# Variants of a minibinder against a DUF4259 domain-containing protein

## The starting design

The starting design was a helical minibinder of 87 residues, and modelling could not settle how it sat on its target, a bacterial DUF4259 domain-containing protein.

Target sequence: MGAWDYGIFDDDTAYDFTDEIKTDAKTFFKSSFESAINSDYLEYDECHMVTVSAAYLDNYLNGTKYRTDSEEEKDESNVNMFSKLNLDLKLDDLKEPAIKALDIVISEKSELNELWSDNEELYPKWKRNLEELISRLK

Starting binder sequence: PSEPERVAAAAMHLRARMGREEVARLSERDQEAIKAFFRYHRYFRAVRGYGRDSPSARKQYSKFLGHLAAGGLTVEEAARHVRRLAQ

Predicted structure:
């Protein structure tokens, strides 16, 4: 089943970073946000590094659940289990960089925004989903 | 752009616009063809950004081949599926 929808984990690319997150989640999140902030143009993979990292952060800090391809509790690619599997992380200092990076993903400096802007029906839903994520992280 | 690049760009567009109901109507071969060329587009980007021998480029190329295998498709068969769907 491939879900082709506007959600963060409705794109197969969202699952490309599982190994990096398992290895050192905070380092991966921080570098993802910093790369976006420091780039002149954010390409597709780097956009997904930001949205995925922000979703994991949102799950950790706020308990937010995301629609994913897997609902198994032991699945390390399941963002919804992140806060249960990682008990002692200190991630509050990543809120501000995450918000800045997400603003870039929904801006003219973003390949993901450019691609979605051609989809009249789904673009507003995609953008609102990320704006709501930004709001939750504030 | 080369023919494979044009097909990969079409797969990116299909990926960005198709909803769940449209995907549910596709055969497994159609779905794997789209996934294959979506990965090929990412491979091109990784090669340009990090080089052909980079871990990122190798990962995307491996996933491209994996989707071809899952669909029982040659590269040309997969390209035909994507072109047909993009019309």
């Amino acid at each position: 089943m491939g879900a082709w929808d506007y959600g963060i984990f409705d794109d197969d690319t969202a699952y490309d970073f599982t190994d990096e997150i398992k290895t050192d989640a905070k380092t991966f999140f921080k570098s993802s946000f910093e790369s976006a902030i420091n780039s002149d143009y954010l390409e597709y993979d780097e956009c997904h590094m930001v949205t995925v990292s922000a979703a994991y952060l949102d799950n950790y800090l706020n308990g937010t659940k995301y629609r994913t391809d897997s609902e198994e509790e032991k699945d390390e690619s399941n963002v919804n289990m992140f806060s249960k599997l990682n008990l002692d992380l200190k991630l509050d200092d990543l809120k501000e960089p995450a918000i800045k990076a997400l603003d870039i993903v929904i801006s003219e400096k973003s390949e993901l925004n450019e691609l979605w802007s051609d989809n009249e029906e789904l673009y507003p839903k995609w953008k609102r989903n990320l704006e709501e994520l930004i709001s939750r992280l504030k | 752009p080369s023919e494979p690049e044009r097909v990969a760009a079409a797969a990116m567009h299909l990926r960005a616009r198709m909803g769940r109901e449209e995907v549910a109507r596709l055969s497994e071969r159609d779905q794997e063809a789209i996934k294959a060329f979506f990965r090929y587009h990412r491979y091109f980007r990784a090669v340009r950004g990090y080089g052909r021998d980079s871990p990122s480029a190798r990962k995307q190329y491996s996933k491209f081949l994996g989707h071809l295998a899952a669909g029982g498709l040659t590269v040309e068969e997969a390209a035909r599926h994507v072109r047909r769907l993009a019309q």

All structures and binding outcomes here were computed, not measured. Each round altered the baseline, meaning the best design up to that point, and compared the variant with it.

## Helices 1, 2 and 4

Round 1 put leucine in place of Ala16 in binder helix 1 and serine in place of Lys63 in helix 4. Predicted affinity for the pair was compromised. One change added hydrophobic bulk and the other removed a positive charge, but neither design docked reliably, so no contact could account for the loss. The starting design remained the baseline.

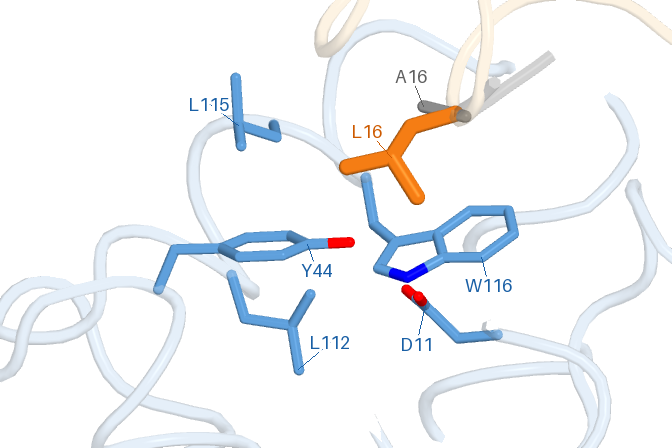
Leucine in place of Ala16, with the old side chain gray, the new one orange and target Asp11, Tyr44, Leu112, Leu115 and Trp116 blue. Each close-up shows one of several predicted models, with close polar atoms joined by dashes; the text follows the consensus of the predictions, so the two can differ.

In round 2, when aspartate was introduced in place of Arg20 in binder helix 2, the modelled complex was weaker. The binder's placement stayed uncertain. Turning a positive charge negative may have suited this acidic target poorly, and the change was dropped.

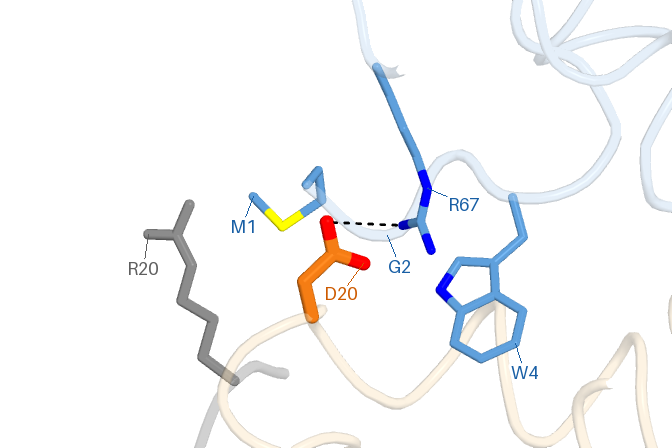
Aspartate in place of Arg20, with the old binder laid onto the new pose and target Met1, Gly2, Trp4 and Arg67 drawn.

Round 3 set tyrosine in place of Lys59, in binder helix 4, against the baseline: the variant was predicted to bind more weakly. There was again no dependable binding geometry. The loss of a positive charge was a plausible cause, and the lysine was kept.

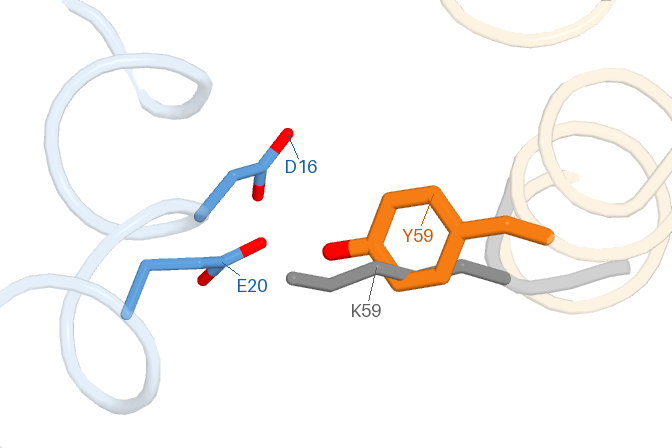
Tyrosine in place of Lys59, with target Asp16 and Glu20.

Round 4 tested leucine in place of Ala16 alone, in binder helix 1. The computed outcome was a complex of about the same stability, still without a settled pose, and the baseline stood. This suggested that the loss in round 1 had involved the serine at position 63.

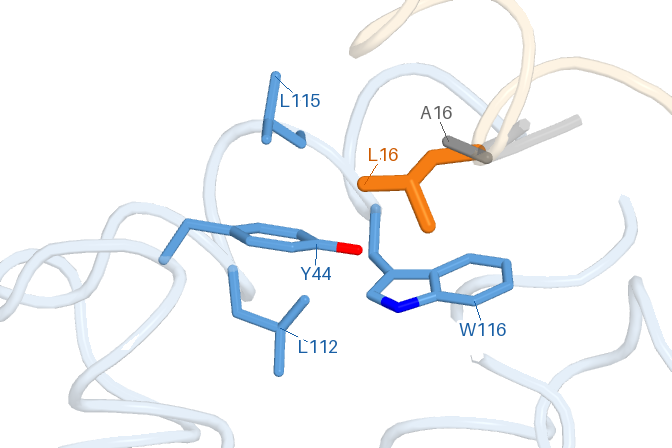
Leucine in place of Ala16, with target Tyr44, Leu112, Leu115 and Trp116.

Round 5 combined tryptophan in place of Arg20 in helix 2 with alanine in place of Lys63 in helix 4. Within the binder, these changes decreased predicted affinity and were discarded. Both removed positive charges, but without a trustworthy pose or separate variants, their effects could not be told apart.

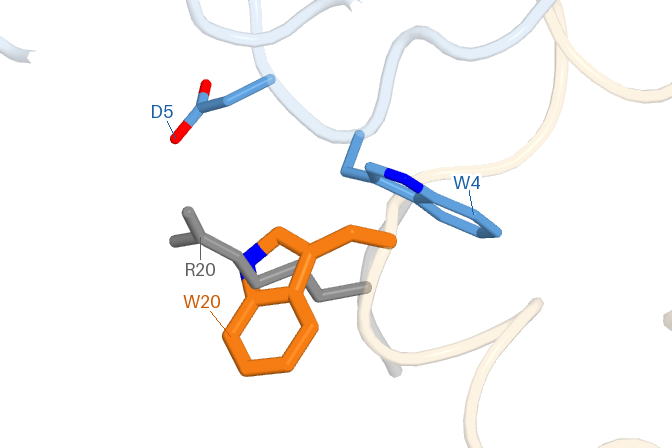
Tryptophan in place of Arg20, with the old binder overlaid on the new pose and target Trp4 and Asp5 drawn.

## Helices 3 and 4, and the loop after helix 1

Round 6 put asparagine in place of Arg45 in binder helix 3 and arginine in place of Gln60 in helix 4. Incorporating them was predicted to reduce affinity, so neither was kept. The docking remained unresolved. Since net charge was preserved, the location of a charge probably mattered as well as the total.

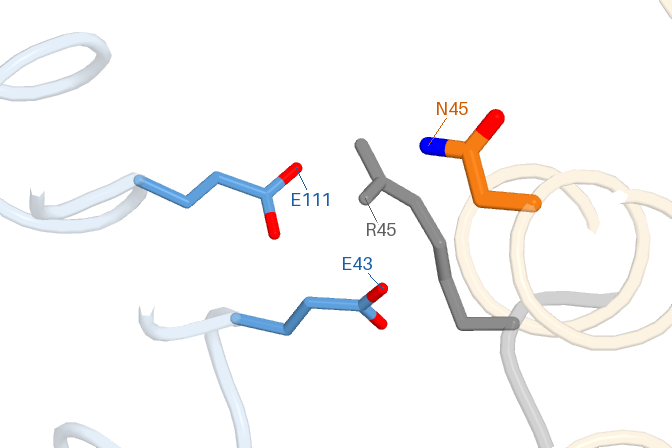
Asparagine in place of Arg45, with target Glu43 and Glu111.

Round 7 put leucine in place of Met18, in the binder loop between helices 1 and 2. Predicted affinity was essentially unaltered. Exchanging one hydrophobic side chain for another of similar size left the placement undefined, and the baseline stayed.

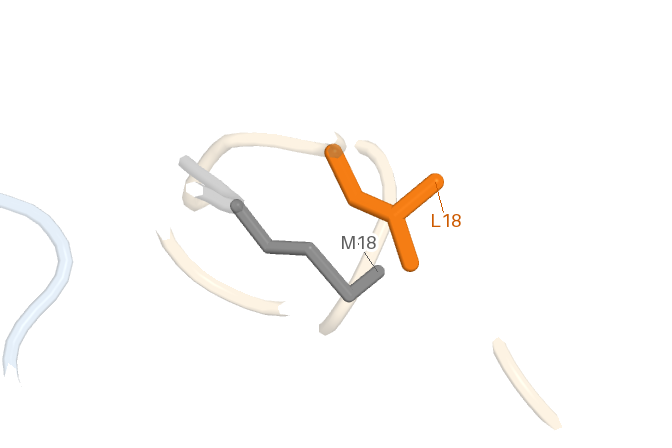
Leucine in place of Met18, with the old binder laid onto the new pose and no target residue near enough to draw.

## Helices 1 and 2

In round 8, with lysine in place of Met12 in binder helix 1, the modelled complex was weaker. A charged amine had replaced a nonpolar tip, though there were no reliable contacts to show why that hurt. Methionine was retained.

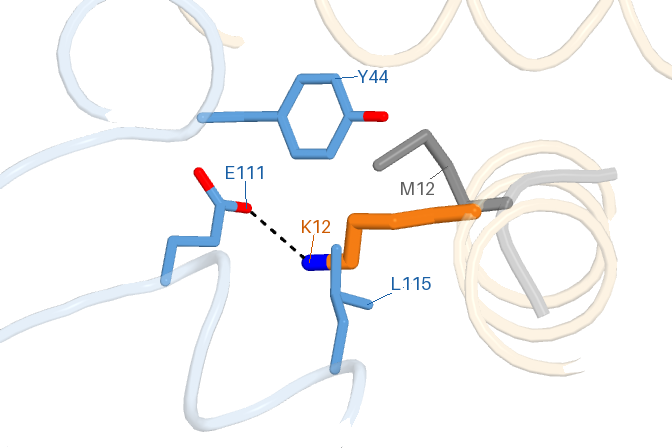
Lysine in place of Met12, with target Tyr44, Glu111 and Leu115.

Round 9 compared valine in place of Arg15, also in binder helix 1, with the baseline: the two were predicted to bind about equally. Neither the long, charged side chain nor the short, branched one gave a definite pose, and valine was not adopted.

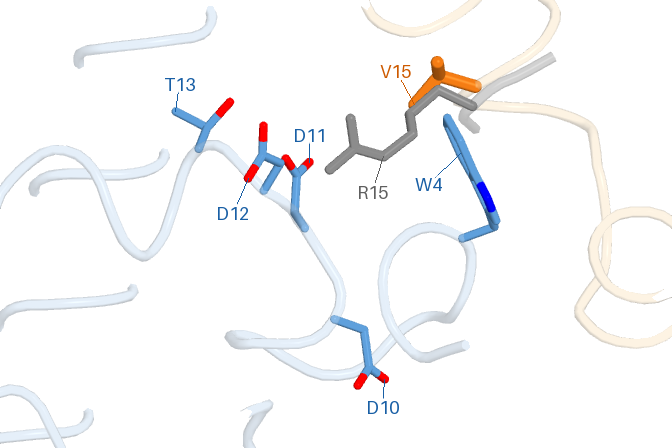
Valine in place of Arg15, with target Trp4, Asp10, Asp11, Asp12 and Thr13.

Round 10 made two changes in binder helix 2, alanine in place of Arg20 and isoleucine in place of Val23. The computed outcome was a destabilized complex, with the binder still not reliably placed, and both were dropped. The result echoed the earlier replacements of Arg20, although the larger isoleucine could also have contributed.

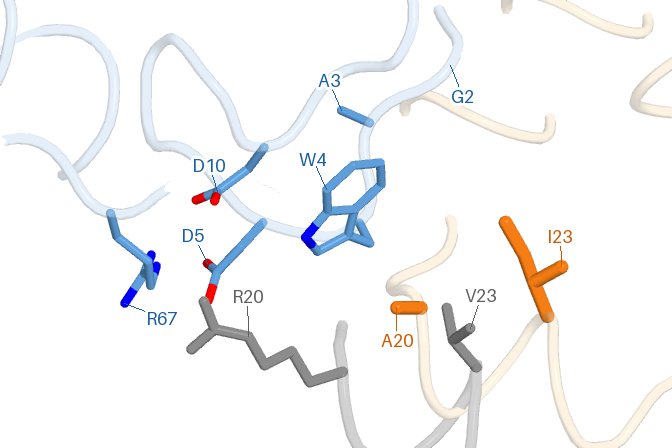
Alanine in place of Arg20 and isoleucine in place of Val23, with target Gly2, Ala3, Trp4, Asp5, Asp10 and Arg67.

## Polar side chains of helices 3 and 4

Round 11 paired glutamine in place of Arg42 in helix 3 with arginine in place of Gln60 in helix 4. These binder changes did not appreciably alter predicted affinity or resolve the pose, and the baseline held. Round 6 had shared the arginine at position 60 and fared worse, which hinted that Arg45 was harder to spare than Arg42.

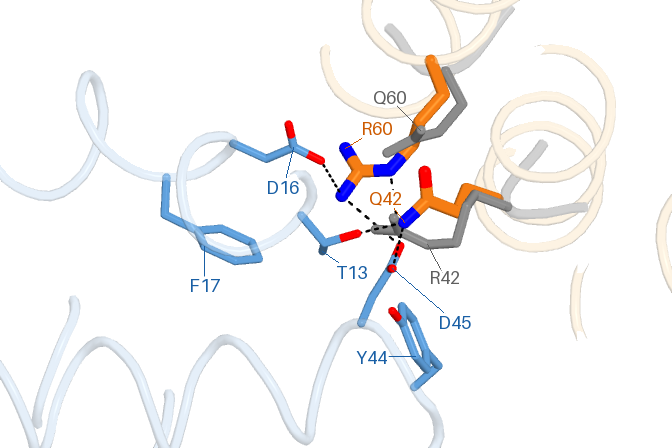
Glutamine in place of Arg42 and arginine in place of Gln60, with target Thr13, Asp16, Phe17, Tyr44 and Asp45.

Round 12 put isoleucine in place of Lys59 and leucine in place of Lys63, both in binder helix 4. Incorporating them reduced expected affinity, and the lysines stayed. No contacts could be assigned with confidence, but every variant lacking either lysine had ranked lower, consistent with this helix needing positive charge.

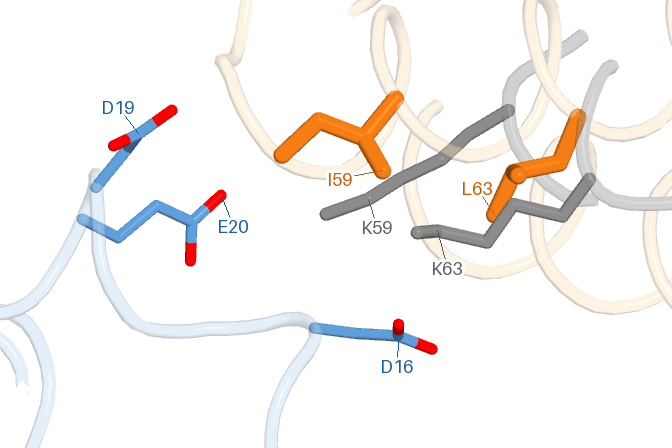
Isoleucine in place of Lys59 and leucine in place of Lys63, with target Asp16, Asp19 and Glu20.

## The face of helix 1

Round 13 put tyrosine in place of Arg15 in binder helix 1. Predicted affinity was greatly improved. Where the arginine design had lacked a clear pose, Tyr15 lay against target Gly2 and hydrogen-bonded to its backbone. Glycine has no side chain, so a flat ring can approach its main chain closely. That may explain why tyrosine helped where the smaller valine had not. This variant became the baseline.

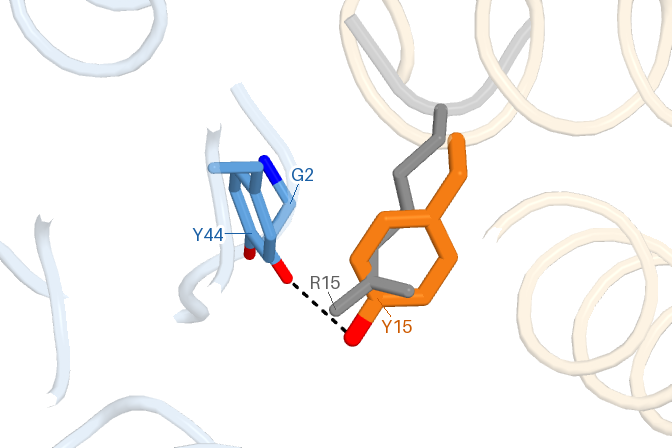
Tyrosine in place of Arg15, with the old binder laid onto the new pose and target Gly2 and Tyr44 drawn.

In round 14, when lysine was introduced in place of Met12 in the Tyr15 binder, the modelled complex was far weaker. Methionine had rested on target Tyr44 and Glu111. Lysine instead met target Leu115 and formed a salt bridge with Asp118, and the binder shifted.

Binder Gln31 and Phe38 gained packing against target Met1 and Leu115, respectively, and binder Lys35 paired with target Asp12. However, binder Val23 left target Trp4, and binder Arg42 lost its hydrogen bond to target Thr13 and its salt bridge with Asp16. The new contacts apparently did not repay those losses. With round 8, this suggested that position 12 preferred a nonpolar side chain, and Met12 stayed.

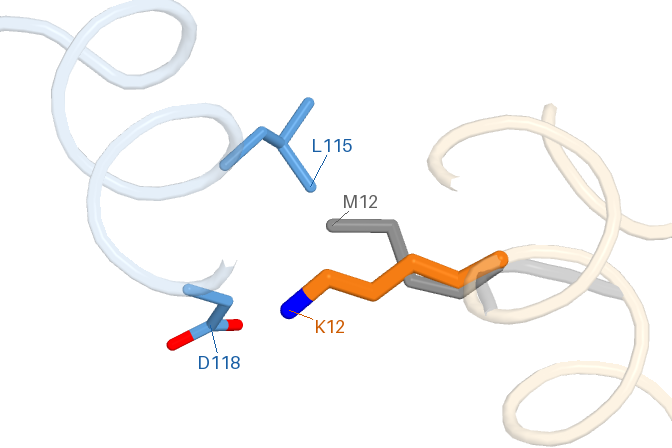
Lysine in place of Met12, with the old binder overlaid on the new pose and target Leu115 and Asp118 drawn.

Round 15 set a binder with phenylalanine in place of both Tyr15 and Ala16 against the baseline: the variant was predicted to bind more tightly. Position 15 gave up its hydroxyl and its contacts with target Gly2. In a shifted pose, Phe15 leaned on target Trp4 and Asp11, with a backbone hydrogen bond to Trp4. Whereas Ala16 had reached only target Leu115, Phe16 nestled among Tyr44, Leu112, Leu115 and Trp116, and its backbone hydrogen-bonded to target Asn119.

Elsewhere, binder Met18 gained a backbone hydrogen bond to target Asn119, and binder Leu26 met target Trp4. Binder Arg20 left Trp4 and came near the like charge of target Lys125, while binder Met12 and Arg45 lost their packing against target Glu111 and Glu43, respectively. Covering the hydrophobic patch with a ring was a plausible source of the gain. Leucine at position 16 had made no difference in the starting design, however, and neither phenylalanine was tested alone. Both were carried forward.

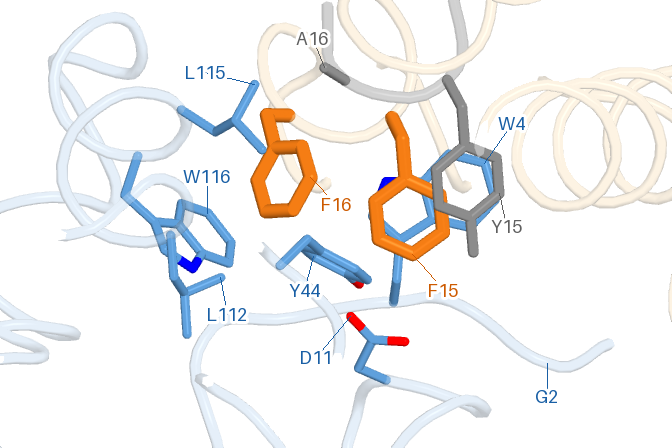
Phenylalanine in place of both Tyr15 and Ala16, with target Gly2, Trp4, Asp11, Tyr44, Leu112, Leu115 and Trp116.

## Across helices 1, 2 and 3

Round 16 put lysine in place of Arg20 in binder helix 2 and leucine in place of Tyr50 in helix 3. The computed outcome was a complex of roughly unchanged stability. Lys20 preserved the arginine's salt bridge with target Asp5, packed against Asp5 and Leu122, and no longer had a close charge encounter with target Lys125. Tyr50 had only grazed target Glu46, and Leu50 made no lasting contact. Binder Arg45 gained a salt bridge with target Glu43. Conserving one charge and altering a peripheral residue seemed to matter little, and neither change was adopted.

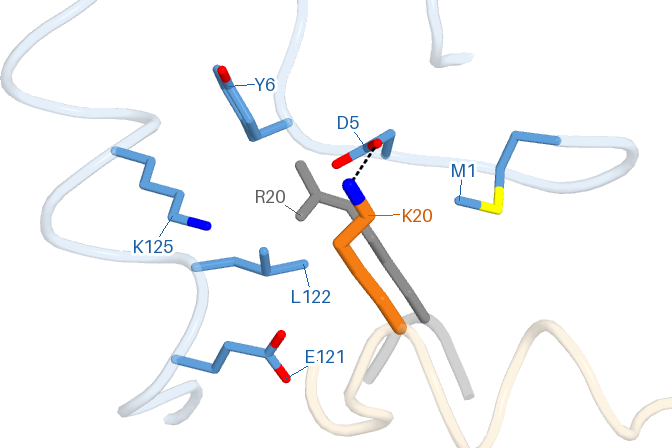
Lysine in place of Arg20, with target Met1, Asp5, Tyr6, Glu121, Leu122 and Lys125.

Round 17 combined histidine in place of Arg17 in helix 1 with leucine in place of Arg42 in helix 3. Within the binder, the pair greatly increased predicted affinity. Arg17 had merely brushed target Asn119, whereas the compact His17 ring fitted against Asp118 and Asn119. Arg42 had hydrogen-bonded to target Thr13, paired with Asp45 and lain against Tyr44. Leu42 kept only the Tyr44 contact, a natural one for a nonpolar side chain.

The pose moved again. Binder Met12 gained packing and His13 a hydrogen bond with target Asp118, and binder Phe15 moved from target Trp4 to Gly2. Binder Phe16 lost target Tyr44, and binder Met18 lost its backbone bond to target Asn119. A better overall fit may have outweighed the lost polar contacts, but neither change could be credited alone. Both were kept.

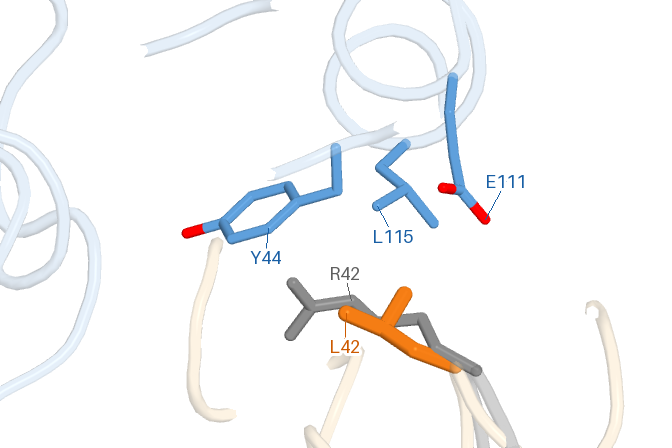
Leucine in place of Arg42, with the old binder laid onto the new pose and target Tyr44, Glu111 and Leu115 drawn.

## The whole interface

The best design came from round 17. It carried phenylalanine in place of both Arg15 and Ala16, histidine in place of Arg17 and leucine in place of Arg42. It had a confidently modelled interface and was predicted to bind far better than the start.

Final binder sequence: PSEPERVAAAAMHLFFHMGREEVARLSERDQEAIKAFFRYHLYFRAVRGYGRDSPSARKQYSKFLGHLAAGGLTVEEAARHVRRLAQ

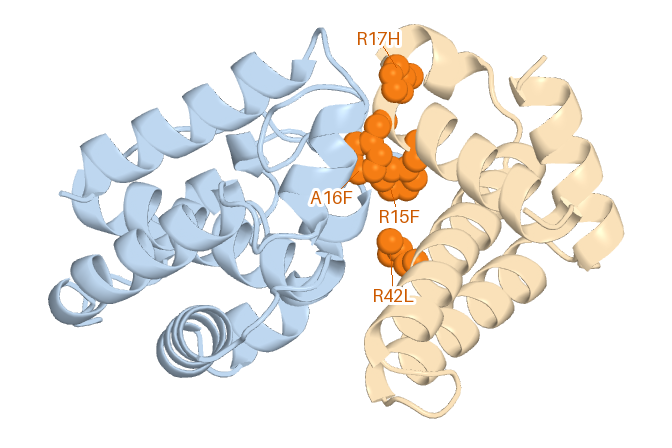
The whole final complex, with the target pale blue, the binder pale orange and the side chains that differ from the start as orange spheres.

The predictions favored a binder whose helix 1 presented two aromatic rings. Phe15 lay on target Gly2 and Ala3, with a backbone-to-backbone hydrogen bond to Ala3, and Phe16 covered target Ala3, Leu112, Leu115 and Trp116. Beside them, nonpolar Met12 met target Leu115 and Asp118, binder His13 hydrogen-bonded to Asp118, and binder His17 rested on Asp118 and Asn119. On helix 3, hydrophobic Phe38 and Leu42 engaged target Tyr44, while binder Val23, Gln31, Ile34 and Lys35 gathered around target Met1. The support for Phe15, Phe16, His17 and Leu42 came from paired changes.

Around this packing, the predictions favored positive and polar side chains facing the target's acids. Binder Lys35 paired with target Asp12, Arg39 with target Asp45, Arg45 with target Glu111 and Glu114, and Lys59 with target Asp45 and Glu46. Binder Ser56 and Gln60 hydrogen-bonded to target Glu43 and Asp45, respectively.

They disfavored lysine at binder position 12 and variants that removed the positive charge at 20, 45, 59 or 63. Positions 45 and 63 were altered only alongside others, and the final contacts did not explain the preference at 63. Arginine was dispensable at 15, 17 and 42, where the highest-ranked design placed a ring or a nonpolar side chain against the target.